# Editing a minibinder against a Clostridium DUF3343 protein

The target is a DUF3343 domain-containing protein from Clostridium, possibly just one domain of it.

Target sequence: MAYYNNDNKEYIVVFQSYNGAIYLYNKLLRERCKAEIISTPCRISAGCTQSIKFKCEYMDIVQKNLKLYNIPIKGIYEIVKSNKRFNYVKIM

The site combines a helical stretch of the target, from Y18 to R30, with strand residues E36, I37 and I38 and nearby loops. A 67-residue minibinder meets it using its second and third helices.

Starting binder: DREAMIRLLRERKRRMSREDYADFVMALYQYMERLVREAGGSKAEEAEEAFNKAFFLILIAVRREDQ

The two are predicted to dock like this:
Amino acid sequence: MAYYNNDNKEYIVVFQSYNGAIYLYNKLLRERCKAEIISTPCRISAGCTQSIKFKCEYMDIVQKNLKLYNIPIKGIYEIVKSNKRFNYVKIM
Amino acid sequence: DREAMIRLLRERKRRMSREDYADFVMALYQYMERLVREAGGSKAEEAEEAFNKAFFLILIAVRREDQ
Repeated sequence: MAYYNNDNKEYIVVFQSYNGAIYLYNKLLRERCKAEIISTPCRISAGCTQSIKFKCEYMDIVQKNLKLYNIPIKGIYEIVKSNKRFNYVKIM
Repeated sequence: DREAMIRLLRERKRRMSREDYADFVMALYQYMERLVREAGGSKAEEAEEAFNKAFFLILIAVRREDQ
């Protein structure tokens, strides 16, 4: 049986605007955060198109920058793999 | 042109440090957004949104092909 490790958990922050996503992504690039700019998974939101995927180790940096620059988001979701499926659980 | 911008950003990403590249991208984004807003006149908000979407998609393309 494989254990889930906190170091392996991944998250998606979903933005309200392209501007916010571009801004945060550039801040994360500068801070050596391994973060992936992506289109939002359809299962999370039919109308949302901008997200950043990142590992648990970067959560504090992401939240710090969101607060510092007052970047509006729709939420942060944890990616949960179960039975060969990915599910998204809103945690913020 | 989108493809030209993608090639430019890839070139700069290869040649610059990560910090310099991030600063370059931010400066370019801010400069182009300002030009788009100024050129848009009464349609500035629409022009800015279209530009922001286009720039976002360019960043996705650069990121994916760089990996």

All structures and effects here are computational predictions assessed at the interface, not measurements. Edited positions are always the binder's, and each design builds on the running best.

## N52→D + I60→Y

Both sit in helix 3, where N52 grazes target Y18, N19 and I22, and I60 rests on target I37 and I38. With these edits, the binder is predicted to bind far less tightly.

No reliable pose emerges. Tyrosine may crowd the strand, or aspartate may pay for partly burying its charge, but the two can't be separated.

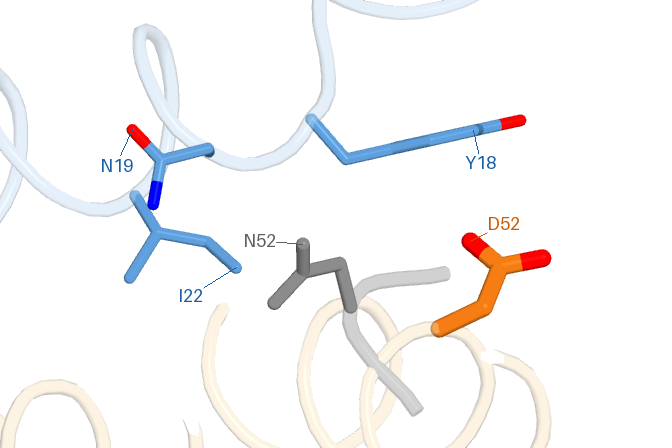
N52→D overlaid on the earlier pose near target Y18, N19 and I22, with the old side chain gray, the new one orange and target residues blue. In every panel, a dashed line is a polar contact in that particular model; only those that persist from model to model count as bonds in the text.

## E33→R + I60→V

E33, in helix 2, only brushes target N19, while I60 touches target I37 and I38. Checked in silico, the pair looks like an upgrade and becomes the running best.

R33 lightly reaches target N19 and Y23, V60 keeps only I37, and binder A22 gains a backbone hydrogen bond to target N26. Neither edit clearly explains the gain.

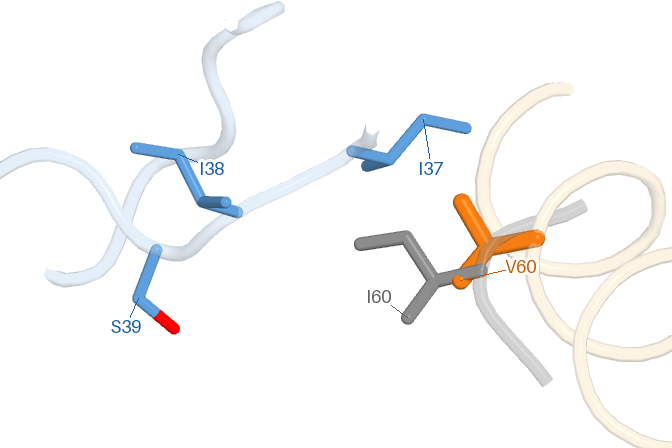
I60→V beside target I37, I38 and S39.

## R63→Q

In helix 3, R63 leans on target Y25 and hydrogen-bonds to the target's A35 backbone. It would seem that glutamine leaves predicted affinity about where it was, so the running best stands.

Q63 hydrogen-bonds to target Y25 and the I37 backbone and lies against E36, probably trading one polar attachment for a comparable one.

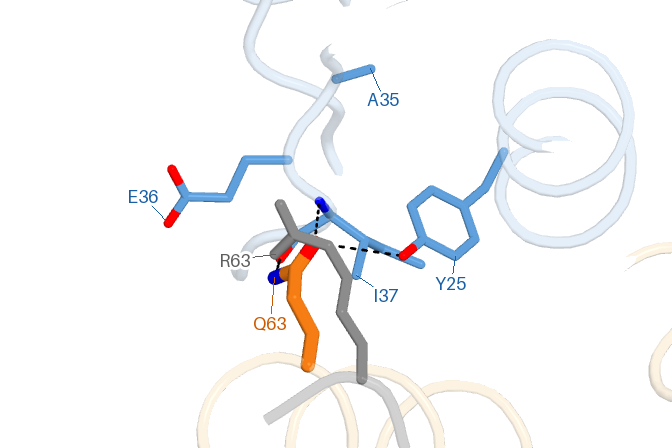
R63→Q among target Y25, A35, E36 and I37.

## E19→K + N52→H

E19, in helix 2, contacts target R30 and makes a backbone hydrogen bond with it; N52 now touches target Y18 and N19. The swaps hurt predicted binding badly.

K19 puts a positive charge beside target R30, and H52 keeps N19 but loses Y18. Repulsion is plausible, though histidine could share the blame.

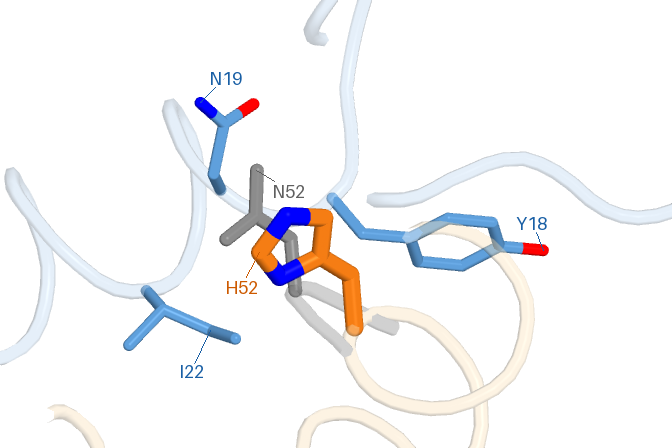
N52→H near target Y18, N19 and I22.

## R33→K + L57→K

R33 skims target N19 and Y23, and L57, in helix 3, skims target Q50. Per the model, binding moves downward relative to the running best.

K33 still brushes N19, K57 has no lasting partner, and binder N52 loses target Y18 and N19. Such marginal contacts at the edited positions explain little.

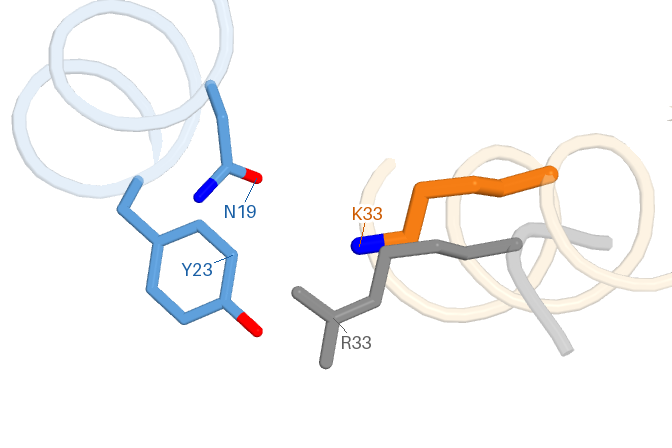
R33→K near target N19 and Y23.

## E19→D + A22→R

Both helix 2 residues touch target R30, and A22 has its backbone bond to target N26. With these edits, the modelled binder appears to bind much less tightly.

The model finds no dependable pose. Arginine may be too bulky for alanine's spot and repel target R30, although the shortened acid could also matter.

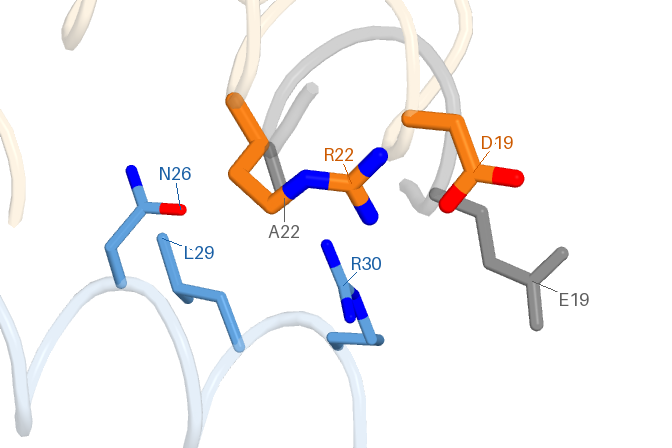
A22→R and E19→D by target N26, L29 and R30.

## M26→F

M26, in helix 2, lies against target Y23 and N26. In silico, phenylalanine looks like a downgrade.

F26 keeps both partners, but binder E19 loses target R30 and binder N52 loses target Y18. A rigid ring may shift the binder where flexible methionine adapts.

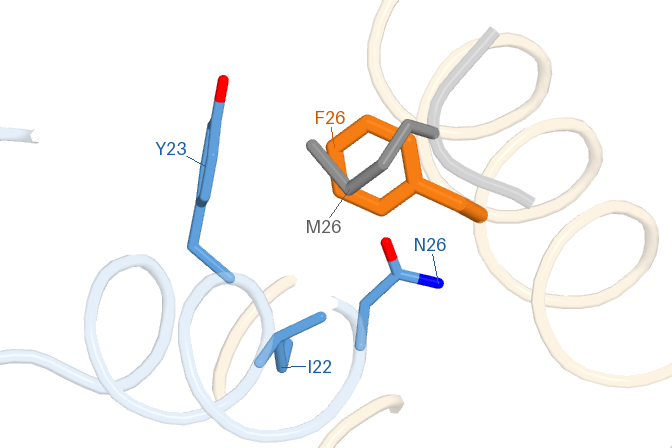
M26→F beside target I22, Y23 and N26.

## Y29→F + Q30→I

In helix 2, Y29 hydrogen-bonds to target N19 and rests on I22 and Y23, while Q30 hydrogen-bonds to target Y23. These edits would seem to leave predicted affinity far lower.

F29 retains the ring contacts and I30 hardly reaches Y23. Neither side chain can hydrogen-bond, a likely cost that new bonds from binder R33 to those same residues apparently don't repay.

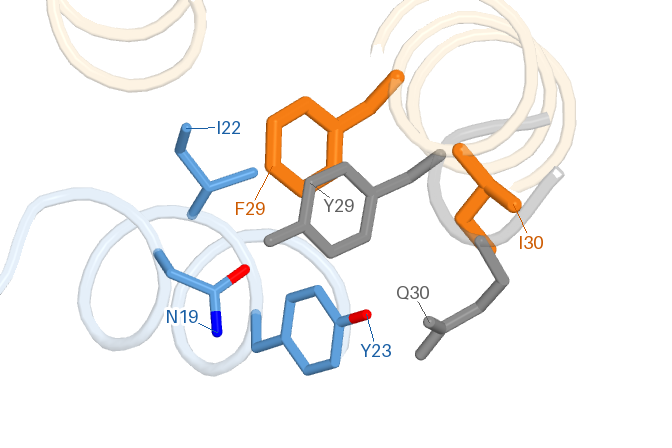
Y29→F and Q30→I facing target N19, I22 and Y23.

## E19→W + Y29→M

E19 sits against target R30, and Y29 spans target N19, I22 and Y23. This combination severely hurts predicted binding.

No convincing complex forms. Methionine lacks tyrosine's ring and hydroxyl, and tryptophan replaces an acid with bulk beside an arginine; either could be responsible.

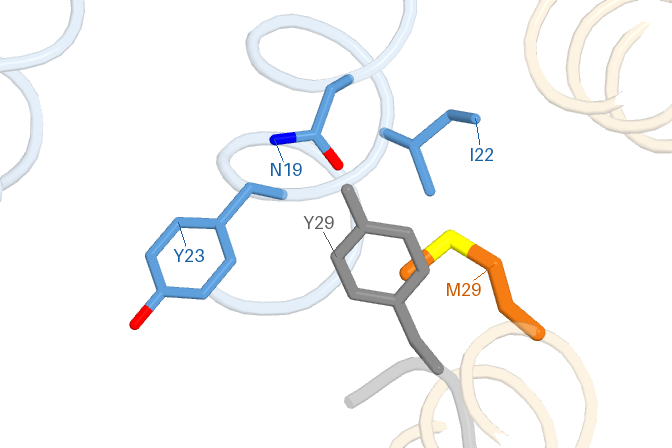
Y29→M near target N19, I22 and Y23.

## L28→F

L28, in helix 2, has no consistent target contact. Per the model, binding after this edit moves downward.

F28 has none either, yet binder N52 loses target Y18 and N19. The larger ring may disturb how the binder's own helices fit together.

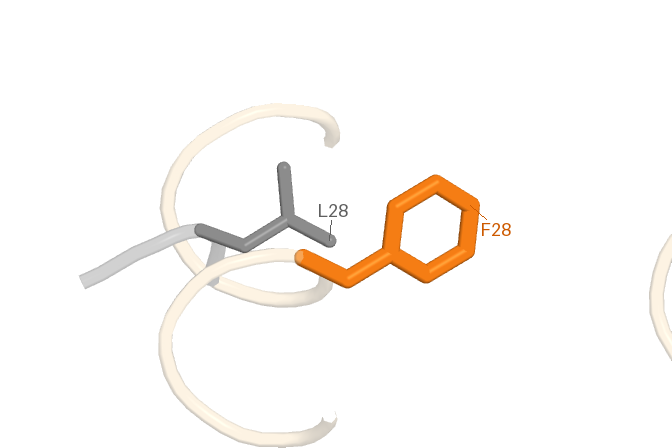
L28→F, with no target residue close enough to draw.

## A22→V + V60→I

A22 touches target R30 and bonds to N26 through its backbone; V60 touches target I37. With both enlarged, the binder is predicted to bind less tightly.

V22 meets target N26, L29 and R30 but lacks the backbone bond, and I60 reaches target I37 and Q50. Branched valine, a poorer helix former than alanine, may fit awkwardly, though it isn't tested alone.

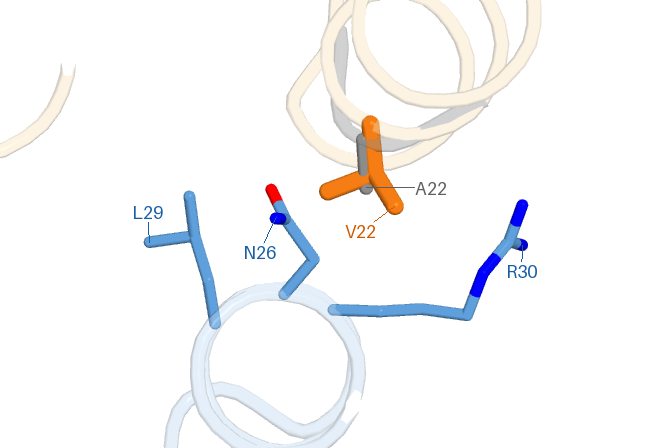
A22→V against target N26, L29 and R30.

## R18→Q + R63→Q

R18, in helix 2, hydrogen-bonds to the backbone of target L29 and R30 and lies close to the like-charged target R32. R63 contacts target Y25 and A35. Checked computationally, this looks like an upgrade, and both edits carry forward.

Q18 keeps the L29 backbone bond, Q63 bonds to the target's I37 backbone, and binder E19 now salt-bridges target R32. Since R63→Q alone was neutral, relieving repulsion at position 18 is the likelier cause.

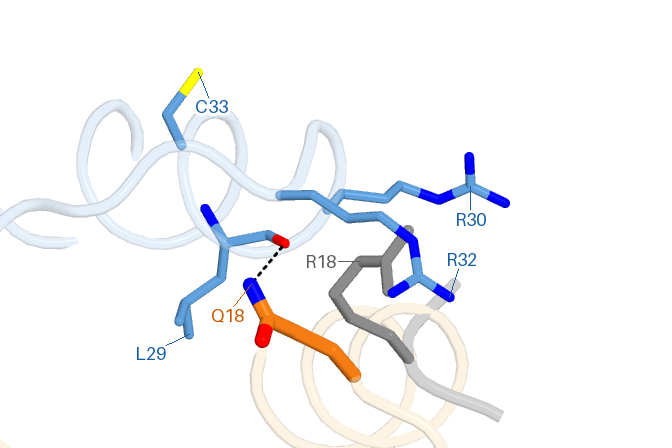
R18→Q near target L29, R30 and R32.

## E19→N + K53→Y

E19 pairs with target R32, and K53, in helix 3, lies on target Y18. It would seem that predicted affinity ends up much lower.

Binder N19 only grazes target R30 and R32, while Y53 stays on Y18. Losing the salt bridge may be the cost, but tyrosine's share is unknown.

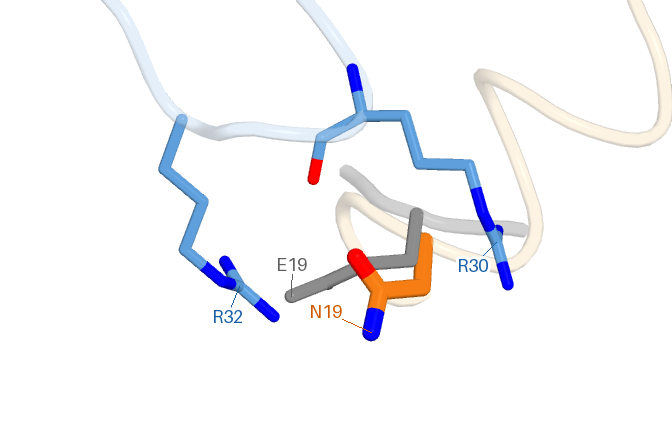
E19→N beside target R30 and R32.

## R33→S + K53→V

R33 brushes target N19, and K53 touches target Y18. The pair doesn't appreciably change predicted binding and isn't kept.

S33 has no regular contact, while V53 still meets Y18. Neither positive charge seems essential here, unless the two effects cancel.

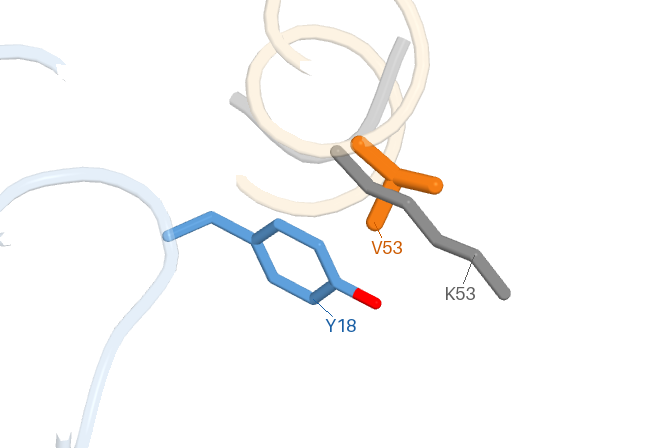
K53→V next to target Y18.

## N52→Y

In this running best, N52 just grazes target Y18, N19 and I22. Modelled binding after the edit moves downward.

Y52 presses more firmly on target Y18 and N19, so added contact isn't automatically useful. The ring may be too large for this spot.

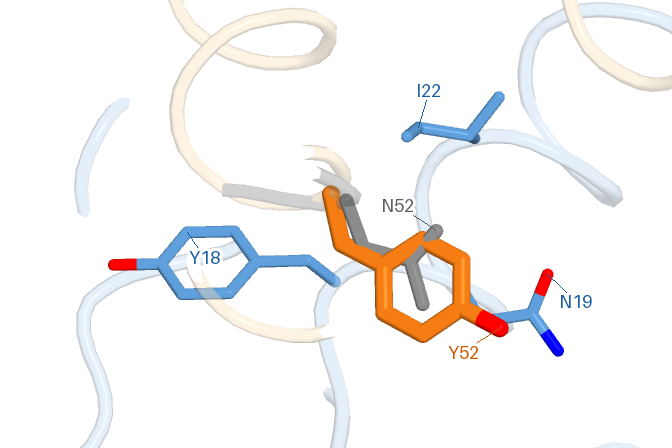
N52→Y near target Y18, N19 and I22.

## A22→D

A22 nestles against target L29 and R30. With aspartate, the binder is predicted to bind far less tightly.

No trustworthy pose remains. Despite the nearby arginine, burying a charge against leucine is probably costly. Together with the arginine and valine designs, this suggests room for little beyond a methyl group.

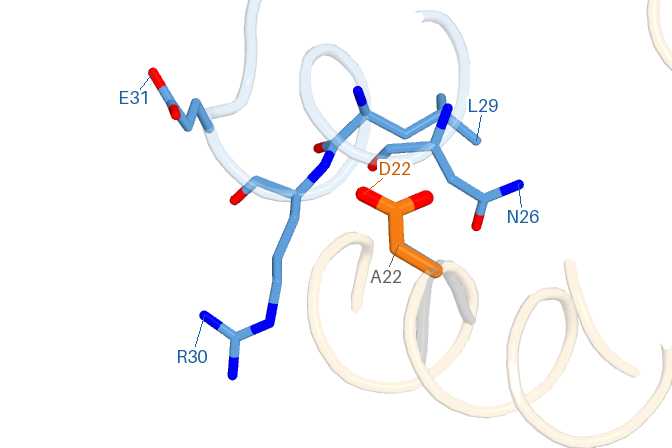
A22→D overlaid on the earlier pose near target N26, L29 and R30.

## V60→I

V60 touches only target I37. In silico, isoleucine looks like an upgrade and becomes the running best.

I60 covers target I37 and I38, while binder F56 gains I38 and binder L59 gains I37. The extra carbon probably completes this hydrophobic cluster. That points to A22→V as the earlier pair's liability, although the background has since changed.

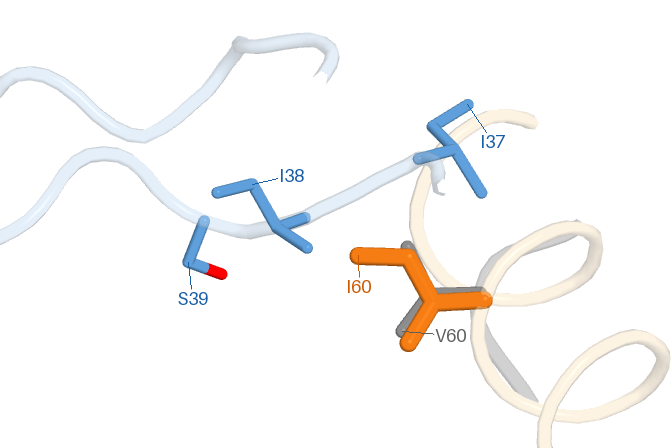
V60→I beside target I37, I38 and S39.

## F56→V

F56, in helix 3, sits between the target's helix and strand, touching Y18, A21, I22, I37, I38, T49 and Q50. Valine would seem to leave predicted affinity lower.

V56 loses target A21, I38 and T49, and binder L59 slips off target I37. Valine's branching may suit this helical position poorly.

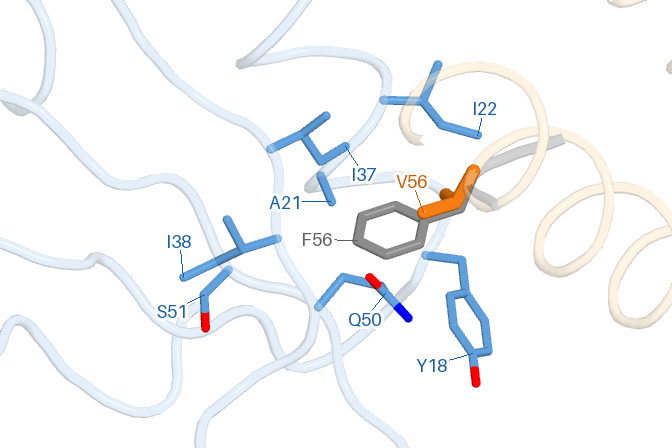
F56→V among target Y18, A21, I22, I37, I38 and Q50.

## F56→A

The same broadly contacting phenylalanine now becomes alanine. Predicted binding barely changes, and the running best keeps F56.

A56 touches only target I22 and Q50, so lost contact alone can't explain valine's result. Alanine's strong helix preference may compensate, but the contacts don't settle it.

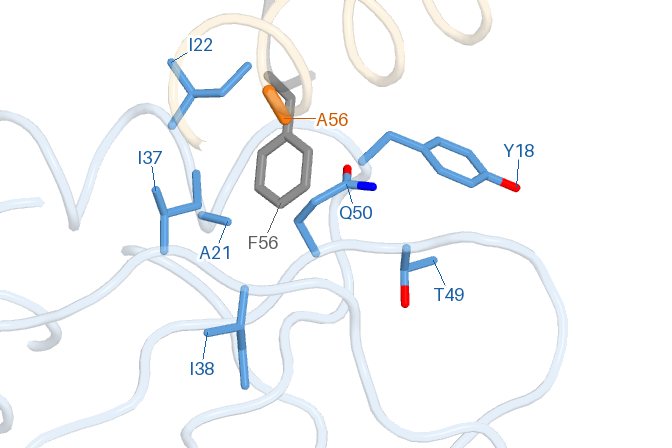
F56→A among target Y18, A21, I22, I37, I38 and Q50.

## The resulting binder

The best design overall carries R18→Q + E33→R + R63→Q, with position 60 back at isoleucine. It is predicted to bind far better than the start, with a confidently modelled interface.

Final sequence: DREAMIRLLRERKRRMSQEDYADFVMALYQYMRRLVREAGGSKAEEAEEAFNKAFFLILIAVQREDQ

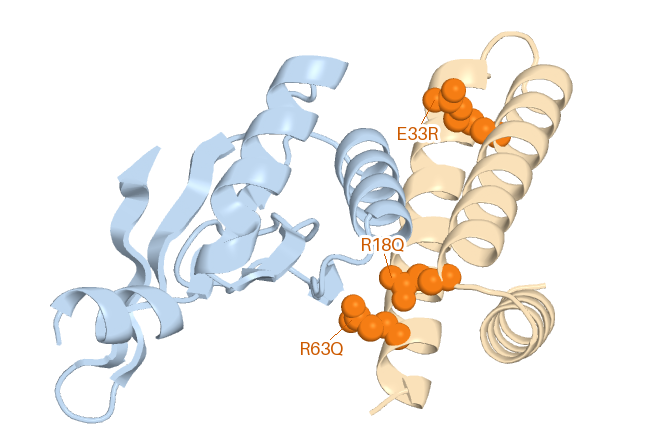
The final complex, with the target pale blue, the binder pale orange and side chains that differ from the start as orange spheres.

## What this target wants

Near target L29, R30 and R32, the predictions favor neutral, hydrogen-bonding glutamine at binder position 18 and tiny alanine at 22. Binder D23 salt-bridges target R30, and glutamate looks safest at 19, although its replacements were all tested in pairs. Avoid positive charge facing these arginines, and bulk or charge at 22.

Along the target helix, the predictions favor flexible methionine at binder position 26 and, on paired evidence, hydrogen-bonding Y29 and Q30 facing target N19 and Y23. Larger rings at binder positions 26, 28 and 52 all lower predicted binding.

At target I37 and I38, they favor isoleucine at binder position 60, alongside F56 and L59. Position 56 tolerates alanine better than valine, 63 accepts glutamine or arginine, and 33 and 53 appear to allow some variation. Overall, the predictions reward compatible charge and close fit more than sheer contact area.